# Mutating a minibinder against archaeal histone HAN1 subunit A

The starting design is an 88-residue minibinder that lays two helices against subunit A of the archaeal histone HAN1. Every structure and binding outcome here comes from computation, not from experiment.

Target sequence: MVELSISACERLIKKGGGERVSKEAAEELAKILEEIGVDISKQASTMALHAKRKTVKADDIRLASKI

Starting design: SSAAGAGSAAERSRQRALRGIATTLRAARNMRAKIRRALRRTQRELRNPPRGLRQQLQEREQRYKRWPRAFSRFIRVLEKDYREIEAE

In silico complex, binder last:
Amino acid sequence: MVELSISACERLIKKGGGERVSKEAAEELAKILEEIGVDISKQASTMALHAKRKTVKADDIRLASKI
Amino acid sequence: SSAAGAGSAAERSRQRALRGIATTLRAARNMRAKIRRALRRTQRELRNPPRGLRQQLQEREQRYKRWPRAFSRFIRVLEKDYREIEAE
């Protein structure tokens, strides 16, 4: 179940300078972004719960996304 | 004559497409390498984890194993696209 738009991922690849984008490339980028996004969101939600909040804040996301 | 002229415009379009894919490949490979370096650091820490951090480090290790594999699939598709355009 892909939540991210394939068209949006096509536009992201084209913004990187690609004049031609295969649908398969956009699909793989969408899978990457979704997997990473869900992983970051789970970690950020844990941080919010640890702080006794029900709302995930921007700082939770920033901390969770650091490599 | 006219065949040579038409071929030049198509060639410039093809080169732009190849350059665009190459740029994306470079970015994807760089990110994959960054994550793999972070994985190696995480694995070193797991040999003698600081008190209380083992589980956090184990979860980080699992993310840093999964993410590079996803990038590898994307890179493989881009490499195929590059070869197909290159062969035109």
């Amino acid at each position: 179940m892909v939540e991210l738009s394939i068209s949006a991922c096509e536009r992201l690849i084209k913004k990187g300078g690609g004049e031609r984008v295969s649908k398969e490339a956009a699909e793989e980028l969408a899978k990457i972004l979704e997997e990473i996004g869900v992983d970051i969101s789970k970690q950020a939600s844990t941080m919010a719960l640890h702080a006794k909040r029900k709302t995930v804040k921007a700082d939770d996301i920033r901390l969770a996304s650091k490599i | 004559s006219s065949a040579a002229g038409a071929g030049s415009a198509a060639e410039r379009s093809r080169q732009r497409a190849l350059r665009g894919i190459a740029t994306t490949l470079r970015a994807a490979r760089n990110m994959r390498a960054k994550i793999r370096r972070a994985l190696r650091r995480t694995q070193r820490e797991l040999r003698n984890p600081p008190r209380g951090l083992r589980q956090q480090l184990q979860e980080r290790e699992q993310r840093y194993k999964r993410w590079p594999r996803a990038f590898s699939r994307f890179i493989r598709v881009l490499e195929k696209d590059y070869r197909e355009i290159e062969a035109e």

On binder helix 1, Ser13 and Arg16 make polar contacts with target Glu19, Ala17 rests on target Arg20, and Lys34 meets target Ile67. Helix 2 runs along the target's helical face from Gln43 to Glu24, presenting Trp67, Phe71, Phe74 and Val77 alongside Arg63, Arg66 and Arg73. Further along, binder Asp81, Ile85 and Glu88 reach the target loop carrying Arg20 and Ser22.

Each mutant is made from, and compared with, the best design so far, called the parent sequence. Mutations always refer to the binder.

## The helical face and the binder's ends

The predicted affinity conferred by K34F with F71V trails that of the parent sequence by a wide margin. In the parent, Lys34 lies against target Ile67, and Phe71 covers target Ile32 and Ile36. The mutant cannot be placed reliably on the target. Valine may be too short to cover both isoleucines, though either mutation could be responsible.

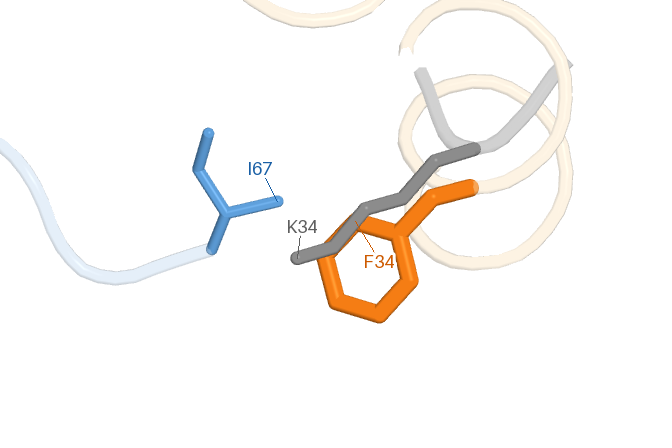
K34F beside target Ile67, with the old side chain in gray, the new one in orange and the target in blue. Throughout, dashed lines are the polar contacts of just the one model drawn; only those that persist from model to model count as bonds in the text.

Pairing G20A with F71V has a large predicted consequence for complex formation: a loss. Gly20, on binder helix 1, grazes target Gly16, Gly17 and Gly18 in the parent, and the mutant has no dependable bound arrangement. A second large loss involving F71V points toward the missing ring without isolating it.

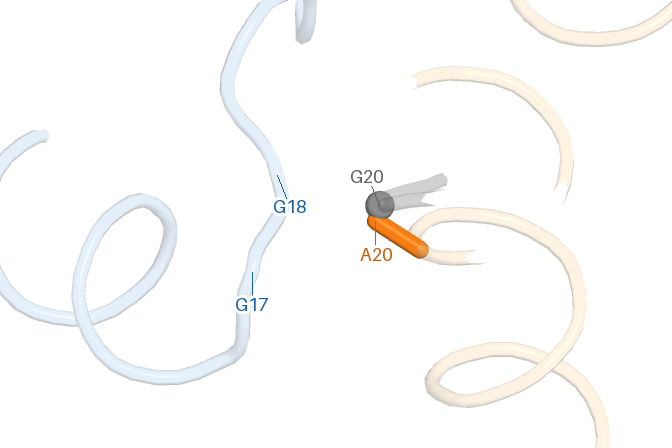
G20A beside target Gly17 and Gly18.

In this model, S8G with I85P appears to leave the binder worse at binding the target. Binder Ser8 is a loop residue with no lasting contact, whereas Ile85 leans on target Arg20. The mutant's placement is uncertain, but proline lacks a backbone NH and could unsettle the end of helix 2.

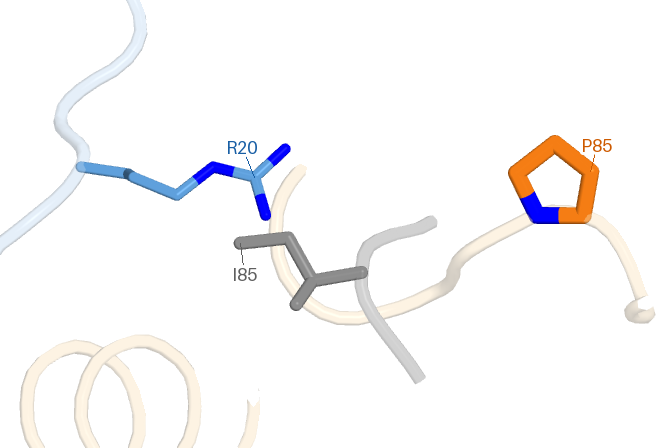
I85P near target Arg20, with the mutant laid onto the parent's pose.

From what the model says, G5P with L53A likely has no effect on binding. Neither position, in the binder's opening loop and helix 2 respectively, engages the target before or after. The hydrogen bond from binder Ser13 to target Glu19 disappears, suggesting that it is dispensable. The parent sequence stays.

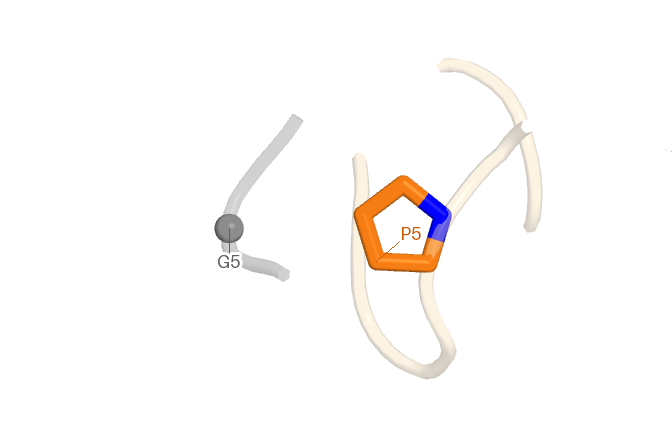
G5P, with the old binder laid onto the new pose and no target residue close enough to draw.

The modelled affinity conferred by W67M falls below that of the parent sequence. Binder Trp67 sits against target Ile36 and Asp39 and also hydrogen-bonds to the aspartate. Methionine offers neither a broad ring nor a side-chain donor, which may explain why this single mutation leaves the binder without a well-defined position.

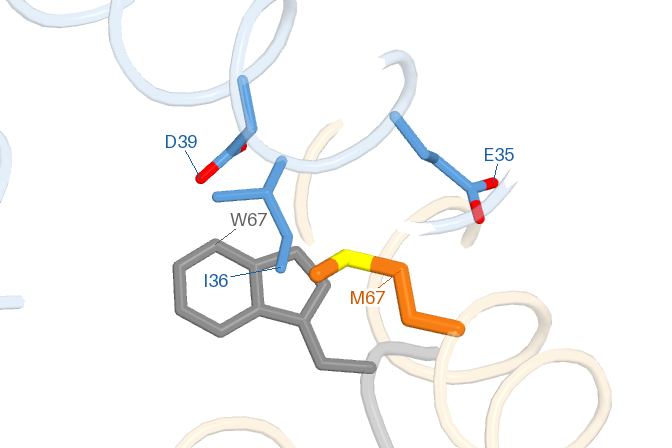
W67M beside target Glu35, Ile36 and Asp39.

## Around the target's glycine-rich turn and loop

For V77E with D81V, the computed consequence for complex formation is a loss. On helix 2, Glu77 keeps valine's contacts with target Glu24 and Ala25 but loses Glu28. Val81 only brushes target Arg20 and Ser22, giving up aspartate's hydrogen bond to the serine. Both the missing bond and a negative charge near two glutamates are plausible costs. Elsewhere, binder Thr24 gains a hydrogen bond to the target's Gly16 backbone and Phe74 reaches target Ile13, while Ser13 releases target Glu19.

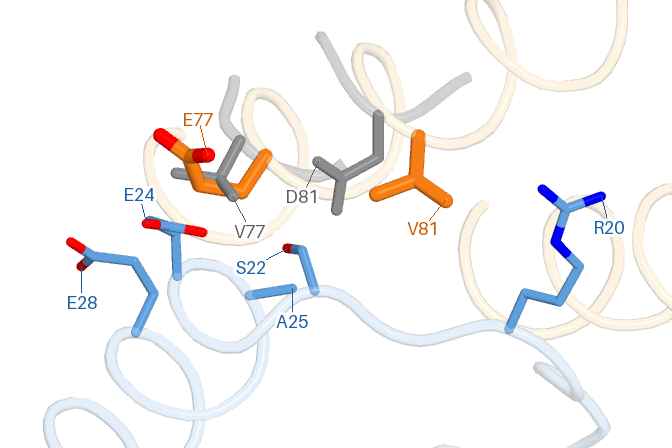
V77E and D81V with target Arg20, Ser22, Glu24, Ala25 and Glu28.

G20A with Y64L appears, in this model, to make a poorer binder. Ala20 presses on target Gly17 where glycine only skimmed the turn. On helix 2, Leu64 loses tyrosine's faint contact with target Lys66 and Ile67. The added methyl may crowd the target backbone, or the tyrosine may matter more than its contacts suggest.

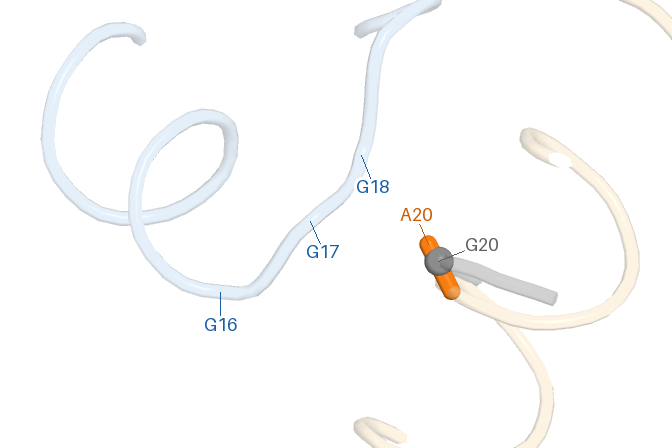
G20A facing target Gly16, Gly17 and Gly18.

According to the model, G20R with K34R likely diminishes binding. No trustworthy complex emerges, so the new contacts are unknown. K34R preserves the charge beside target Ile67, while G20R puts a long side chain where there was none, opposite the target's glycines. That makes G20R the likelier cause.

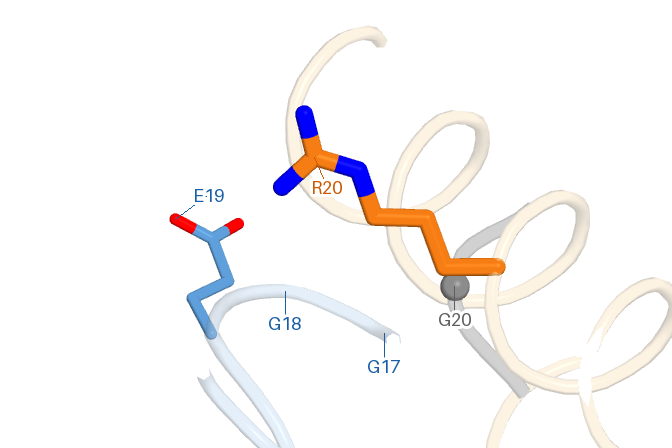
G20R beside target Gly17, Gly18 and Glu19.

The expected affinity with I35T and I85V trails that of the parent sequence. In the parent, Ile35 on helix 1 lightly touches target Ile67, and Ile85 rests on target Arg20. Both mutations remove nonpolar surface, a possible cost, but the mutant's position is too uncertain to confirm this.

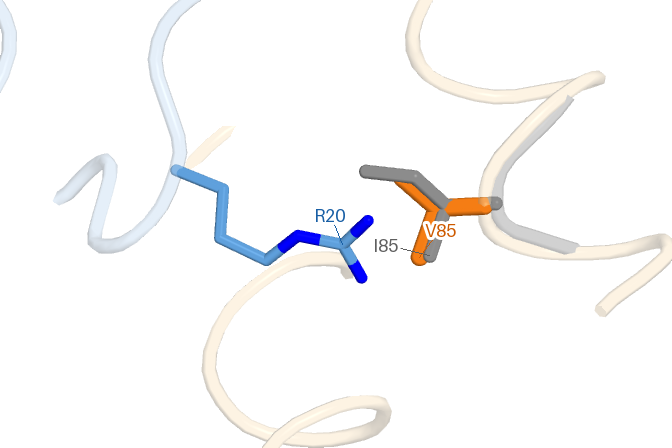
I85V beside target Arg20.

T24V has a large predicted consequence for complex formation: a gain. On helix 1, Thr24 just reaches target Ile13, while Val24 makes light contact with Ile13 and all of Gly16, Gly17 and Gly18. Binder Phe74 also gains target Ile13, and Ser13 loses its bond to target Glu19. Valine keeps threonine's branched shape but replaces the hydroxyl with a methyl, which probably suits the nonpolar patch around Ile13 and avoids the cost of stripping water from a polar group. This mutant becomes the parent sequence.

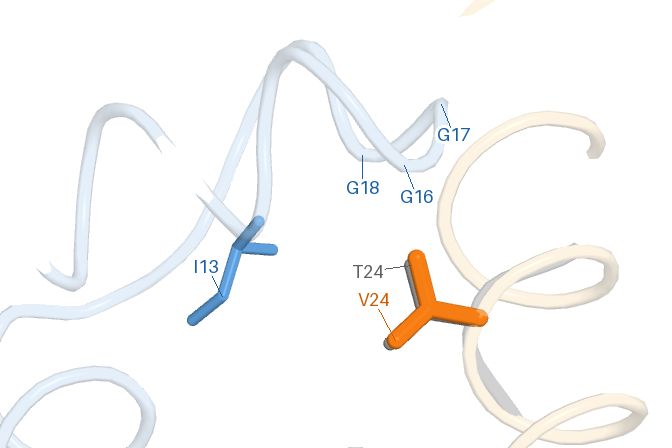
T24V with target Ile13, Gly16, Gly17 and Gly18.

## The middle of helix 2 and the neighboring target loop

In this model, A6P with A70G appears to leave the binder better at binding the target. Loop position 6 has no stable contact either way. On helix 2, Ala70 grazes target Ile32 and Glu35, and Gly70 only Ile32. Target Glu28 gains packing from binder Arg73 and loses it from Val77. Removing the methyl may let the helix settle differently, although the proline could also contribute. Both mutations are carried forward.

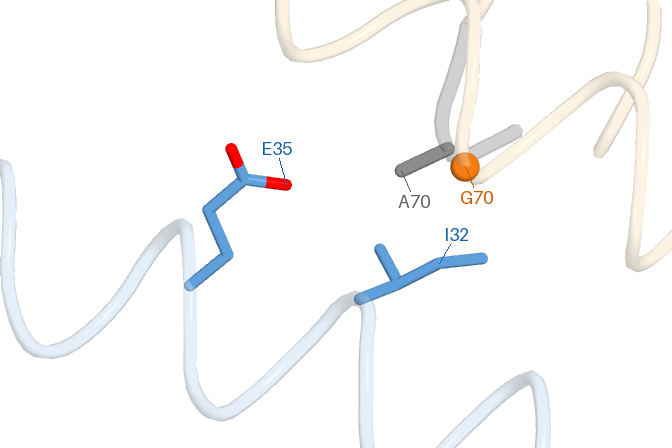
A70G beside target Ile32 and Glu35.

From what the model says, T23R with V77A likely enhances binding. On helix 1, Arg23 skims target Gly16 and Gly17, where threonine reached only Gly16. Ala77 keeps target Ala25 but lets go of Glu24. Binder Leu78 now meets Ala25 too, while Phe74 loses target Ile32. A smaller residue at 77 may let the helices sit closer here, though the two effects cannot be separated. Both mutations join the parent sequence.

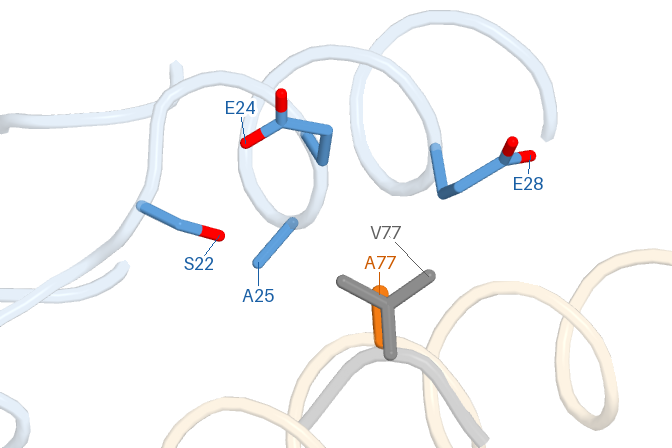
V77A with target Ser22, Glu24, Ala25 and Glu28.

The computed affinity conferred by G20S with R63N falls far short of the parent's. Ser20 lies against target Gly17 and Gly18 and hydrogen-bonds to the Gly17 backbone. Asn63 stays on target Asp39 but loses arginine's hydrogen bond to Gln43. Binder Arg60 gains bonds to the backbone of target Leu63 and Lys66, and Trp67 reaches target Ile40. Added contacts need not mean a better fit: crowding at the turn, or the loss of a positive charge near Asp39, may outweigh them.

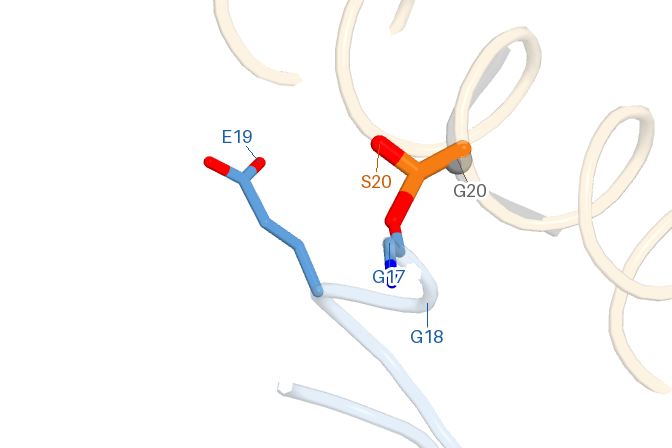
G20S beside target Gly17, Gly18 and Glu19.

For I85A, the modelled result is a loss in complex formation. Binder Ile85 lies against target Arg20, which alanine hardly reaches. Arginine's hydrocarbon stem can serve as a packing surface, and this single mutation suggests that covering it is useful. The earlier mutants containing I85P and I85V fit that reading.

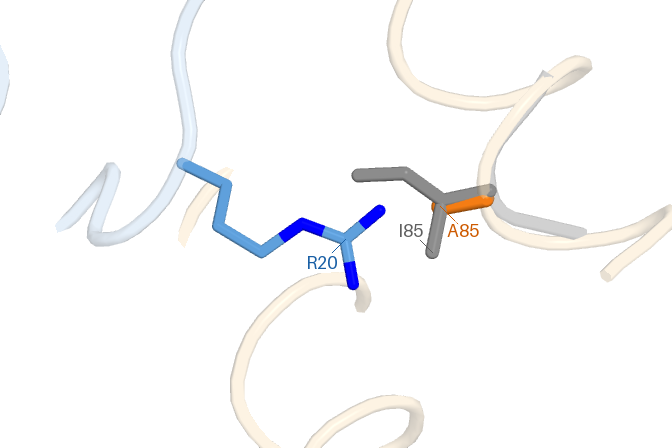
I85A beside target Arg20.

## The aromatic face and helix 1

In this model, G20N with F74M appears to leave the binder much worse at binding. Asn20 contacts target Gly17 and hydrogen-bonds to its backbone. Met74 keeps target Glu28 and Leu29 but loses the ring's contacts with Ile13 and Ala25, while binder Arg66 adds packing against target Glu35. Methionine probably bridges the two target helices less well than phenylalanine, though the added bulk at 20 may share the blame.

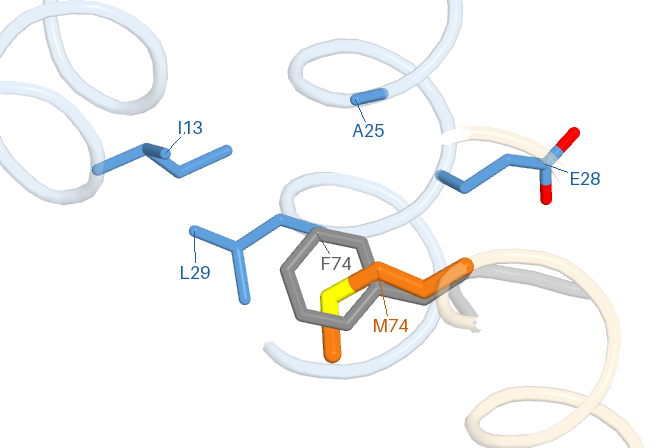
F74M with target Ile13, Ala25, Glu28 and Leu29.

The model suggests that A9P has no appreciable effect on binding. Neither residue holds a contact with the target, and the position lies at the start of helix 1, where proline is generally easier to accommodate than further in. The mutation is not kept.

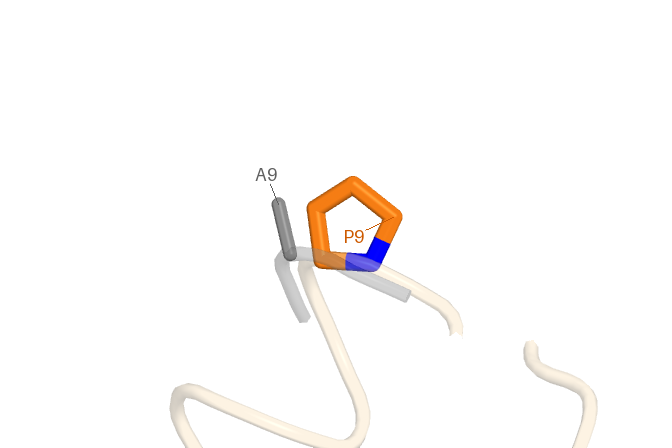
A9P, with no target residue near enough to draw.

The predicted affinity conferred by R23I roughly equals that of the parent sequence. Ile23 retains a glancing contact with target Gly16 and loses the one with Gly17. Arginine's charge therefore seems unnecessary, hinting that V77A mattered more in the earlier pair. Arg23 stays.

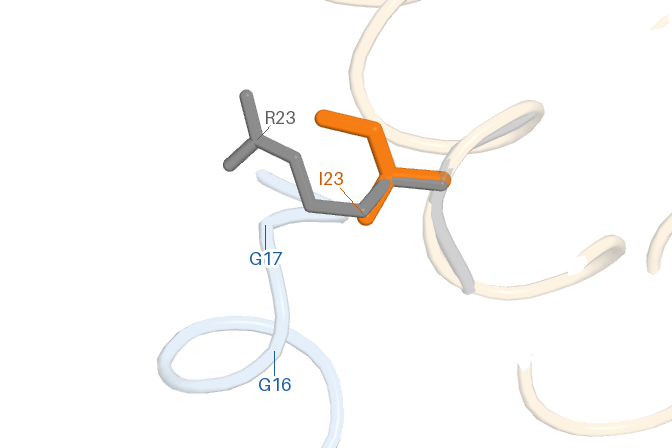
R23I beside target Gly16 and Gly17.

R66K with W67I brings a large computed loss in complex formation. Binder Arg66 forms salt bridges with target Glu35 and Asp39, whereas Lys66 scarcely reaches Glu35. Ile67 keeps target Ile36 but gives up tryptophan's contact with both acids, including the hydrogen bond to Asp39. Binder Phe74 regains target Ile32. Conserving charge and hydrophobicity seems insufficient here, probably because the shapes and hydrogen-bond donors of the original side chains matter.

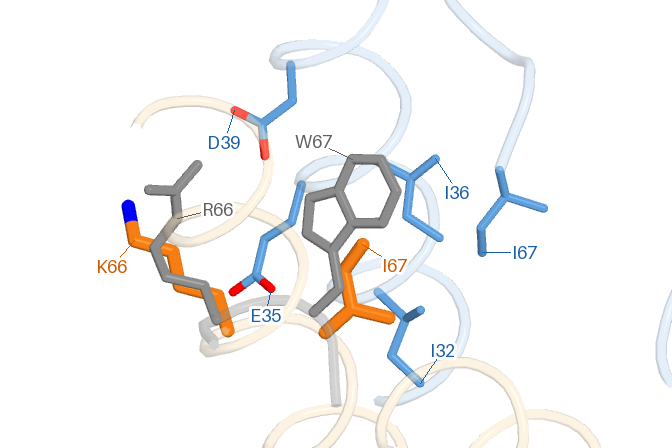
W67I and R66K with target Ile32, Glu35, Ile36, Asp39 and Ile67.

## The whole interface

The best design carries A6P, T23R, T24V, A70G and V77A, and is predicted to bind far better than the starting design.

Final sequence: SSAAGPGSAAERSRQRALRGIARVLRAARNMRAKIRRALRRTQRELRNPPRGLRQQLQEREQRYKRWPRGFSRFIRALEKDYREIEAE

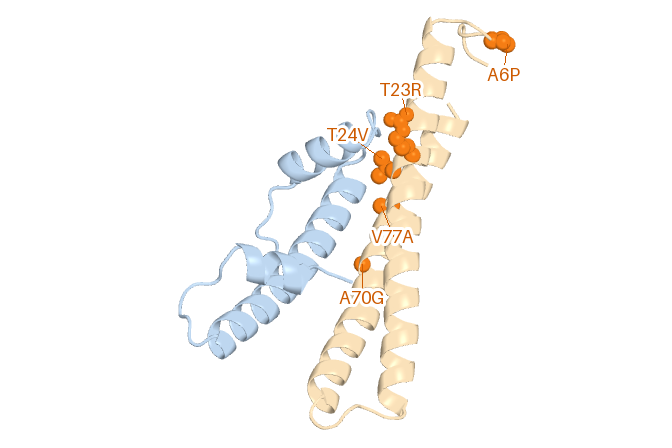
The final complex, with the target in pale blue, the binder in pale orange and side chains that differ from the start as orange spheres.

The predictions favor an aromatic strip on binder helix 2: Trp67 over target Ile36 and bonded to Asp39, Phe71 over Ile32 and Ile36, and Phe74 spanning Ile13, Ala25, Glu28 and Leu29. Of these, only Trp67 is tested alone. On helix 1, they favor nonpolar Val24 beside target Ile13, the clearest single gain.

Around that core, the favored design answers target Glu28, Glu35, Asp39 and Gln43 with arginines at 63, 66 and 73. It holds the target loop through Asp81 on Ser22, and through bulky Ile85 and acidic Glu88 on Arg20. Small residues at binder positions 70 and 77 are favored too, although each arrives with a second mutation.

The predictions argue against shrinking the aromatics or Ile85, replacing Arg63, Arg66 or Asp81, and placing an acid at 77, with much of that evidence coming from paired mutations. They also favor leaving binder Gly20 opposite the target's glycine-rich turn: every mutant with a side chain there fares worse, even when it adds a hydrogen bond, though none changes that position alone.